Designing a minibinder against bacterial D,D-heptose 1,7-bisphosphate phosphatase

How does a small protein hold on to a surface full of carboxylates that are already well served by water? That was the problem at this site on bacterial D,D-heptose 1,7-bisphosphate phosphatase, where acidic side chains lie among leucines and aromatic rings, across helices and a neighbouring strand.

Here is the target: MRKAIFLDRDGTLNIDHGYVHEIDQFEFIAGSIEALRQLKQMGYLLILVTNQSGIARGYFSEEQFLQLTEWMDWSLADRGVDLDGIYYCPHHIDGKGEYKQECDCRKPKPGMLLQAIKELDIDPIKSIMIGDKTEDILAGKSANIATTVLVRTGKPITPEGKKLANYVVDSITELPKLLNRLKN

And here is the starting binder, 70 residues long: MPKRESWALVRVRFRDPDGERRDESYRAYEAEQRGNRALLLTVDGERLEVEPRDGERLEAEVRPFVHAPR

Folding the sequences together gives this model.
């Protein structure tokens, strides 16, 4: 079984400008790519797990999301970072057409994490969930991820989120150092 | 045709003798490396064999995307 970093996209990897769906809207958070490179060097799989309700709401298409995601994947690869999995949820109860639904994949539900765990043979006990919202922490806990981390680079941290998360850091850039301190 | 529960964005990376990288992406339900080529079942149902150009070698396949309709 492999150890993994499950990470959110908006507010954790890239700046959350709201419904980011085009390349010119996508801005990596400073230092995030180097942090991901260090985490790979430490032996972690990198698994992106993202809610994309903009698809359900009709603000952009699933195809636009996938094209942006392909660009992001290539951009990371050009900088020496290969993601090991990308999981997204296009659903929302307030959505349109085929995307209007309650599902098991939309965080805080654990469906995307559980699927990655099964498909990639991940050990949740050795793994981390990092994100900017309480829903990220809850999804991680529901998937039995041992370590949950909130970042301050996205939505404001709530008192509930702070109580639930194992750690709070200013940015994903602090995660490699945090994990080195936790290593026995 | 029923949509599968998951599929992958598969990166097929080739490198030529000069060290130049060539990457291609595919949306596939299945991906397998066989020697110096990739065998894919694309989301359109096509069985595709992705071959190197002259002198290229296949280096890496990319991580699965998951389309998670539930």

Every structure and binding outcome here came from computation rather than experiment. In each round, a script mutated the best design so far, which I'll call the working design. I'll flag the target's residues as we go; all others are the binder's.

1. We began with W7->F + P64->T + P69->M. W7, on the first strand, rested on target L66; P64, on the fifth, grazed target D84; and P69, in a loop, lay against target H91. Swapped in together, these mutations greatly boosted predicted binding and were kept. The pose shifted, bringing M1 onto target E62, E63 and L66, while F7 retained the leucine contact. T64 hydrogen-bonded to target D73 and the backbone of target L83. M69 made backbone hydrogen bonds with target Y88 and H91 and nestled among target C89, C105, M112 and Q115. Replacing proline frees a backbone NH, which plausibly helped, but the three mutations share the credit.

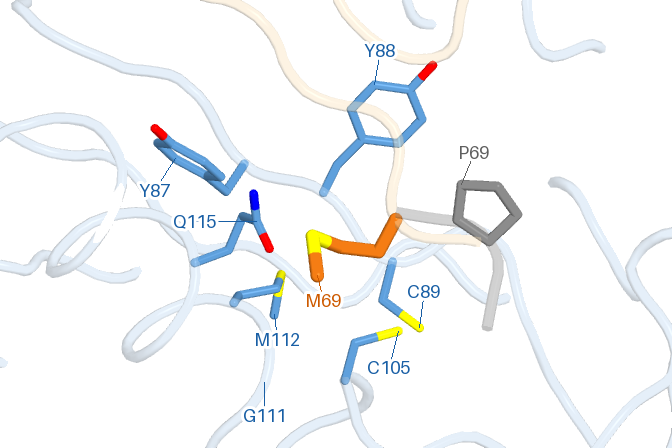
P69->M near target Y88, C89, C105, M112 and Q115, with the old side chain gray, the new one orange and target residues blue. The close-ups each come from a single predicted structure, whose polar contacts are dashed; the text follows the consensus of the predictions, so the two can differ.

2. Next came F7->Y + R63->P + A68->F. F7 sat on target L66, R63 brushed target L83 and D84, and A68 touched target Y88. Incorporating the trio reduced predicted affinity, so it was dropped. Y7 hardly reached the leucine, P63 made no lasting contact, and F68 found no additional partner. Weaker packing or a proline disturbing the fifth strand could have been responsible.

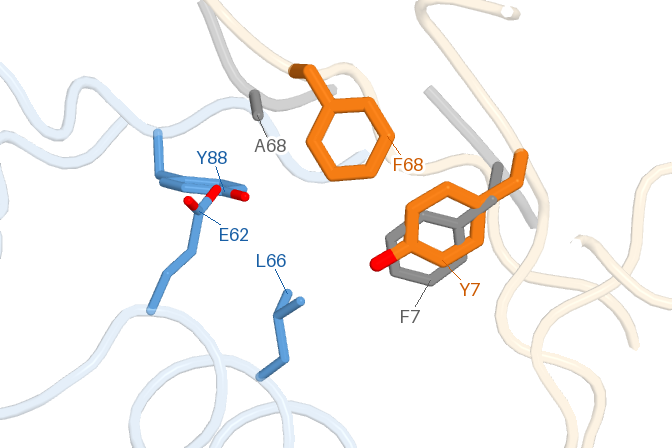
A68->F and F7->Y, with target E62, L66 and Y88.

3. M69->Q changed the loop residue lying among target C89, C105, M112 and Q115. The prediction placed it below the working design. Glutamine kept the backbone bonds and hydrogen-bonded to target Q115, but stopped packing against that residue and target Y88. This niche probably suited a flexible, nonpolar thioether better than an amide, which is costly to pull out of water.

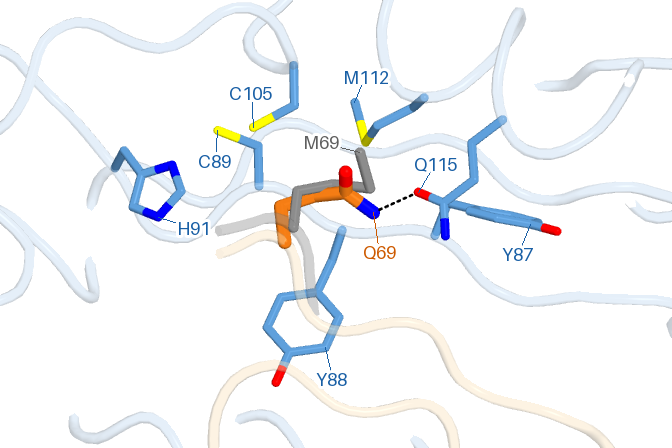
M69->Q among target Y88, C89, C105, M112 and Q115.

4. L9->M altered a first-strand residue resting on target E70 and D73. When modelled binding was examined, the result was near parity with the working design, and leucine stayed. Methionine also reached target T69, but contacts elsewhere went, including the salt bridge from R13 to target D82. Gains and losses may have cancelled.

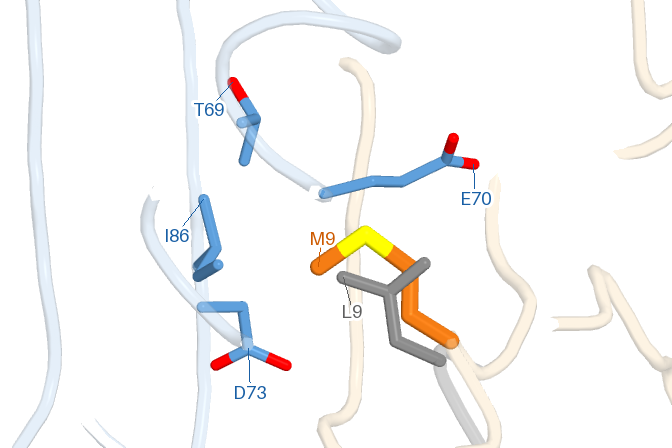
L9->M beside target T69, E70 and D73.

5. M1->F replaced the terminal residue lying across target E62, E63 and L66. Under this mutation, the predicted interface became far weaker, and methionine stayed. The variant could not be placed reliably on the target, so there were no contacts to explain the loss.

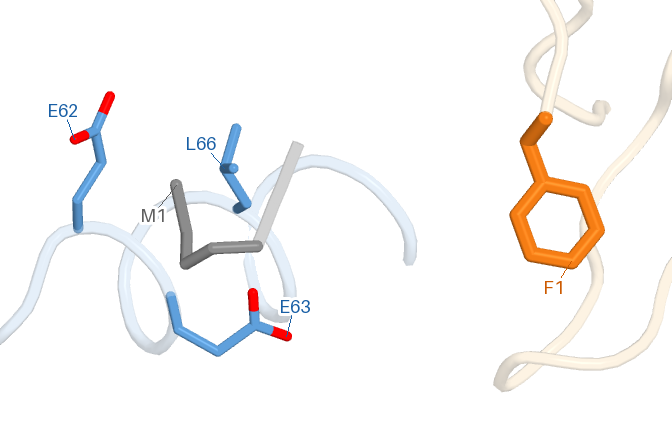
M1->F laid onto the earlier design's pose, near target E62, E63 and L66.

6. F7->E exchanged the ring that leaned on target L66. Here, expected affinity moved sharply downward, and the mutation was discarded. No trustworthy pose emerged, but a carboxylate would presumably be a poor partner for leucine, especially on an acidic helix.

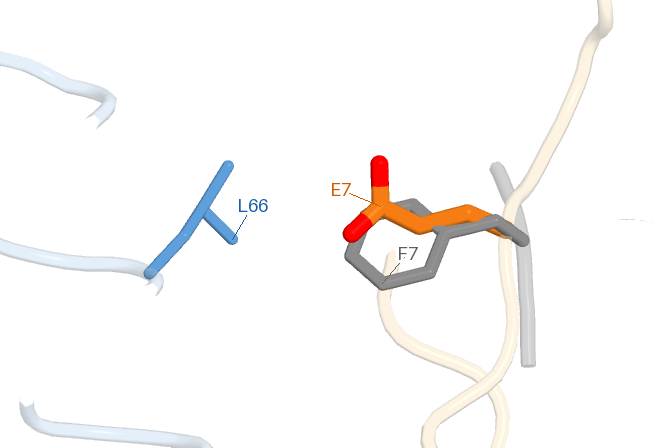
F7->E with target L66.

7. This round combined M1->H + V62->R + A68->W. M1 touched target E62, E63 and L66, V62 touched target D82, and A68 touched target Y88. Put into the working design, the set left predicted binding about the same and was not adopted. R62 formed a salt bridge with target D82 and W68 stayed on target Y88, while H1 left the helix and only skimmed target E98. The new charge pair may have offset the lost packing.

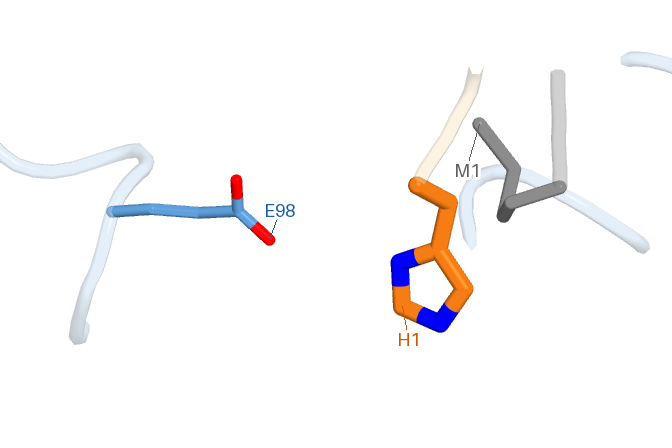
M1->H near target E98, with the old binder laid onto the new pose.

8. F65->R changed a fifth-strand residue whose contacts were backbone hydrogen bonds with target D84 and I86. Incorporating it boosted predicted affinity, giving a new working design. Arginine kept the bond to target I86 and added a salt bridge to target E119. Reaching that carboxylate with a long, positive side chain probably outweighed the contacts given up.

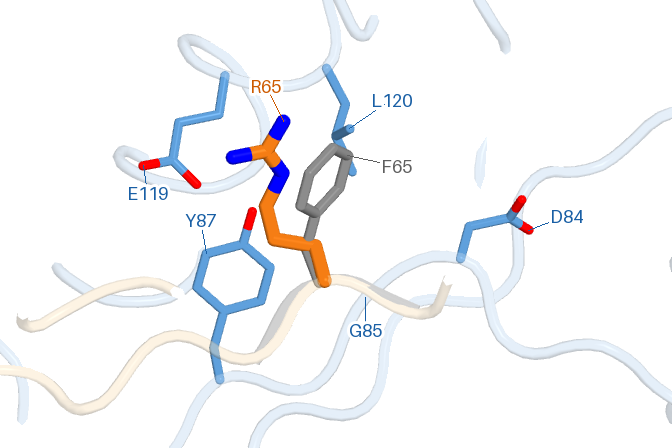
F65->R near target D84, Y87, E119 and L120.

9. Then came R11->Y + R27->Y + T64->N. R11 had salt bridges to target D73 and D82, and R27, on the second strand, to target E63 and E70; T64 sat against target D73, L83 and I86. The calculation placed this variant far below the working design. Both tyrosines made hydrogen bonds in place of salt bridges, while N64 kept threonine's hydrogen bonds but lost its packing on target D73. Removing two positive charges from an acidic interface may have hurt, though no mutation was isolated.

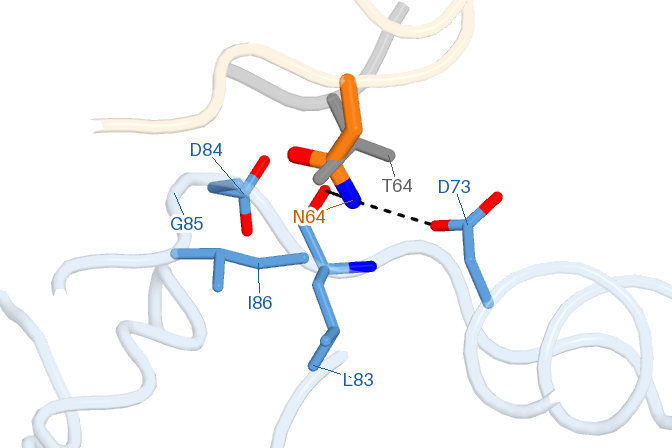
T64->N with target D73, L83 and I86.

10. In M1->L + F7->M + R65->H, the first two positions shared target L66, and R65 paired with target E119. Computed binding came out roughly at parity, so the working design stood. L1 had no stable contact, M7 kept the leucine, and H65 lay on target Y87 and hydrogen-bonded to target E119. Similar interactions apparently sufficed at 7 and 65, and M1's contacts seemed dispensable in this combination.

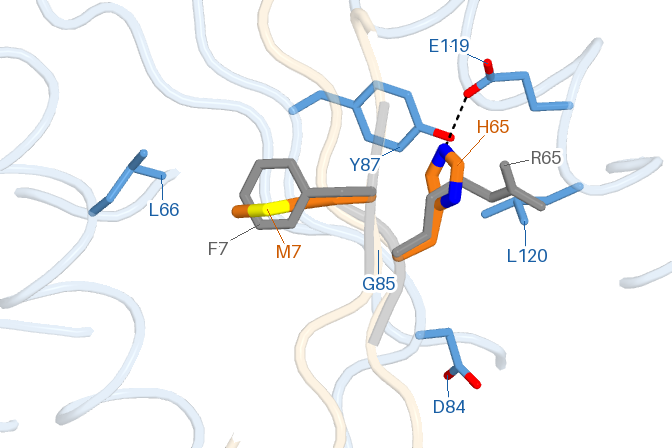
R65->H and F7->M, with target L66, Y87 and E119.

11. M69->R revisited the methionine tucked against target C89, C105 and M112. With arginine, the modelled interface became weaker, and methionine was retained. R69 touched only target H91 and C105, and the backbone bonds to target Y88 and H91 were gone. As with glutamine, a polar end seemed ill suited to this niche.

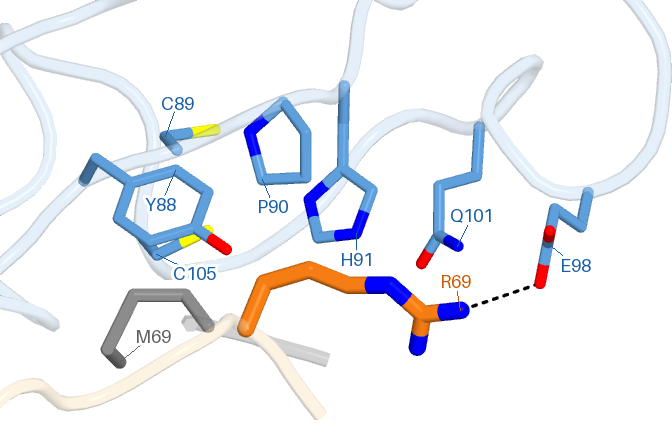
M69->R near target Y88, C89, H91 and C105.

12. Next was D23->S + R27->T + A68->L. D23 lay on target W74, R27 bridged target E63 and E70, and A68 met target Y88. Under these mutations, predicted affinity moved downward, and none was kept. L68 additionally reached target E62 and P90, but S23 lost touch, T27 offered just a hydrogen bond to target E70, and R21 parted from target D78. The shorter second-strand side chains probably covered the helix too thinly.

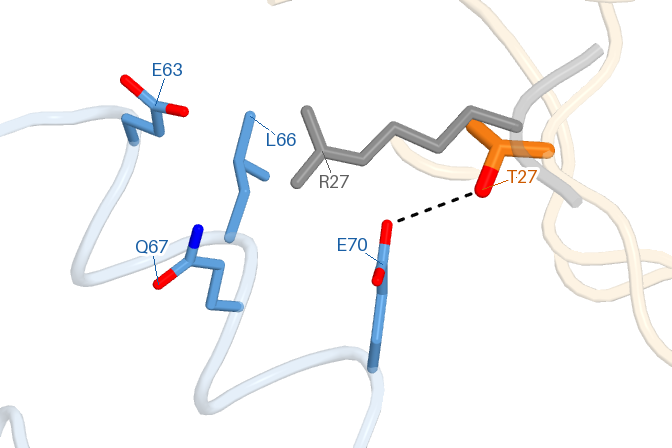
R27->T facing target E63, L66 and E70.

13. T64->Q lengthened the residue fitted against target D73, L83 and I86. Swapped into the working design, it impaired predicted binding and was set aside. Glutamine still hydrogen-bonded to target D73, but lay against target D84, giving up the original packing and the bond to target L83's backbone. Compact, branched threonine likely fitted this spot better.

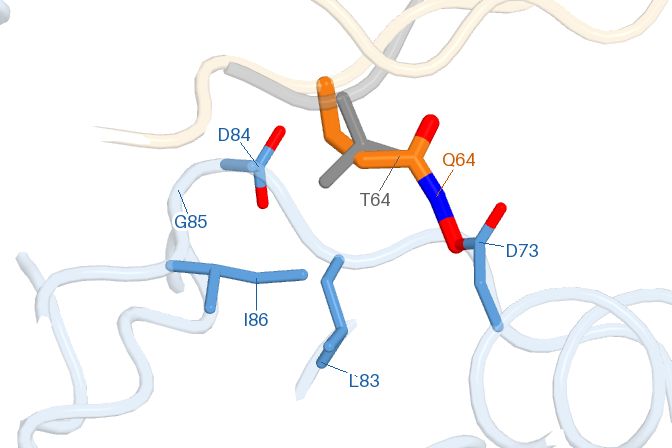
T64->Q among target D73, L83, D84 and I86.

14. In A8->Y + V12->I + R27->F, neither A8 nor V12 had a regular partner, while R27 paired with target E63 and E70 and leaned on target L66. Incorporating all three greatly boosted expected affinity, and they were carried forward. F27 lay on target L66 and E70, Y8 made no lasting contact, and I12 just grazed target W74. Elsewhere, P2 met target L66 and R13 paired with target D78. Covering the helix may have mattered more than charge at 27, although the other two mutations could have helped indirectly.

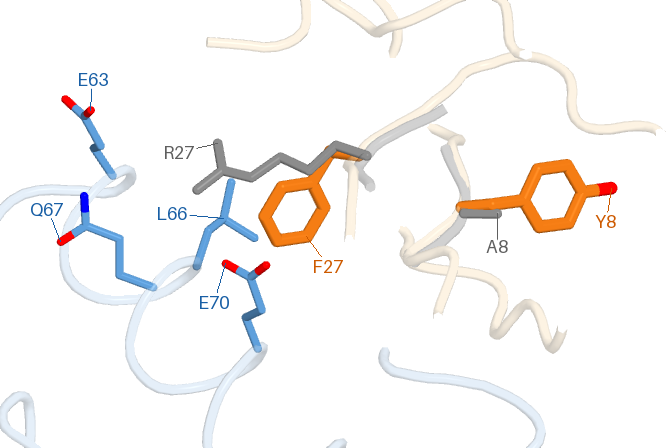
R27->F and A8->Y, with target E63, L66 and E70.

15. M1->A + F7->Y + I12->N changed two residues on target L66 and one at the edge of target W74. The prediction put the variant far below the working design. With no dependable pose, the cause stayed uncertain, though each mutation either shrank a nonpolar side chain or made it more polar.

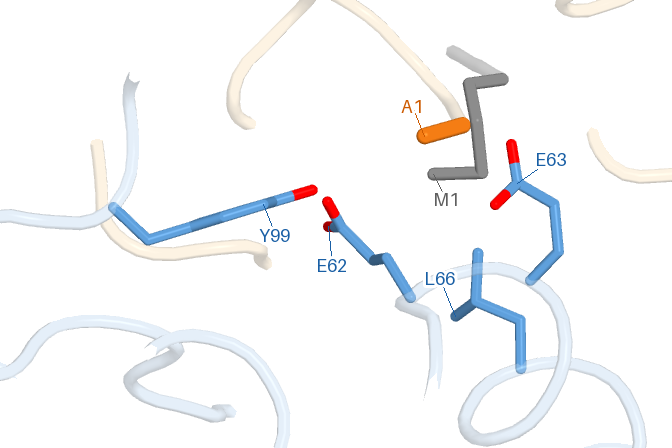
M1->A near target E62, E63 and L66.

16. In E51->P + R63->A + V66->I, loop residue E51 and strand residue R63 had no persistent target contact, while V66 touched target Y88. When computed binding was examined, the result was a gain, and the set was kept. I66 spanned target Y88 and L66, T64 regained contacts with target D73 lost in round 14, and P51 and A63 stayed clear. Isoleucine's extra carbon may have filled a gap, but effects of the other two on the fold could not be excluded.

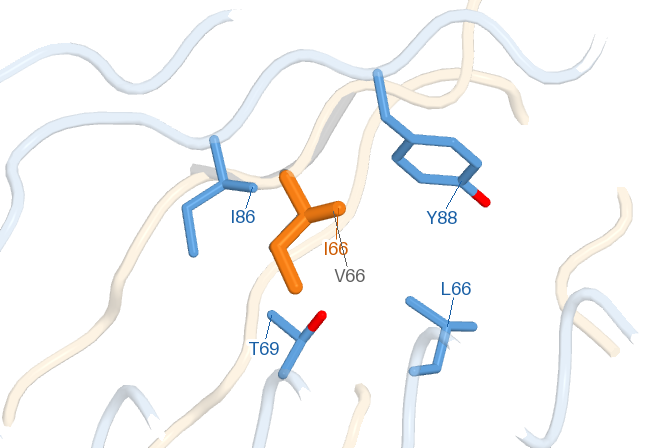
V66->I with target L66, T69, I86 and Y88.

Round 16 gave the best design overall, predicted to bind far better than the start, with a confidently modelled interface. It carried the mutations of rounds 1, 8, 14 and 16.

Here is its sequence: MPKRESFYLVRIRFRDPDGERRDESYFAYEAEQRGNRALLLTVDGERLEVPPRDGERLEAEVATRIHAMR

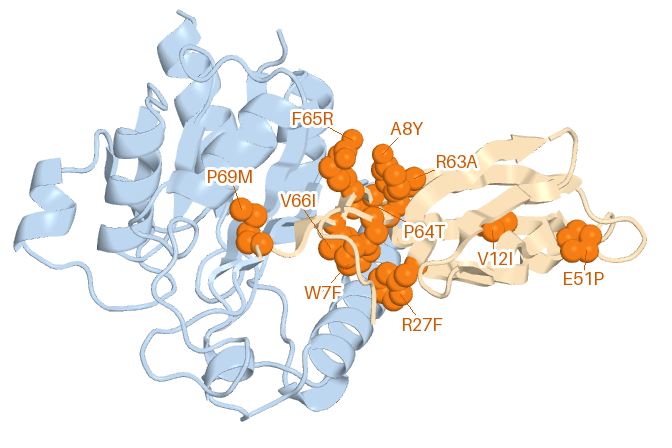
The final complex, with the target pale blue, the binder pale orange and side chains that differ from the start as orange spheres.

So what did this target want? The predictions favored backbone pairing with target I86 and Y88, supplied by R65, H67 and M69. Along that stretch, they favored compact threonine at 64, a side chain at 65 able to bond with target E119, and nonpolar methionine at 69. Around target L66 they favored hydrophobic cover from F7, F27 and I66, though each arrived with other mutations. The best design also kept arginines at 11, 13 and 21, facing target D73, D78 and D82.

The clearest things to avoid, judging by single mutations in these predictions, were glutamate at 7, phenylalanine at 1, glutamine at 64, and glutamine or arginine at 69. Tyrosine at 7 and short polar residues at 23 and 27 were suspect too, but were tried only in combinations. Even on this acidic surface, the predictions favored positive charge only in places, and nonpolar packing over the leucine and in the methionine's niche.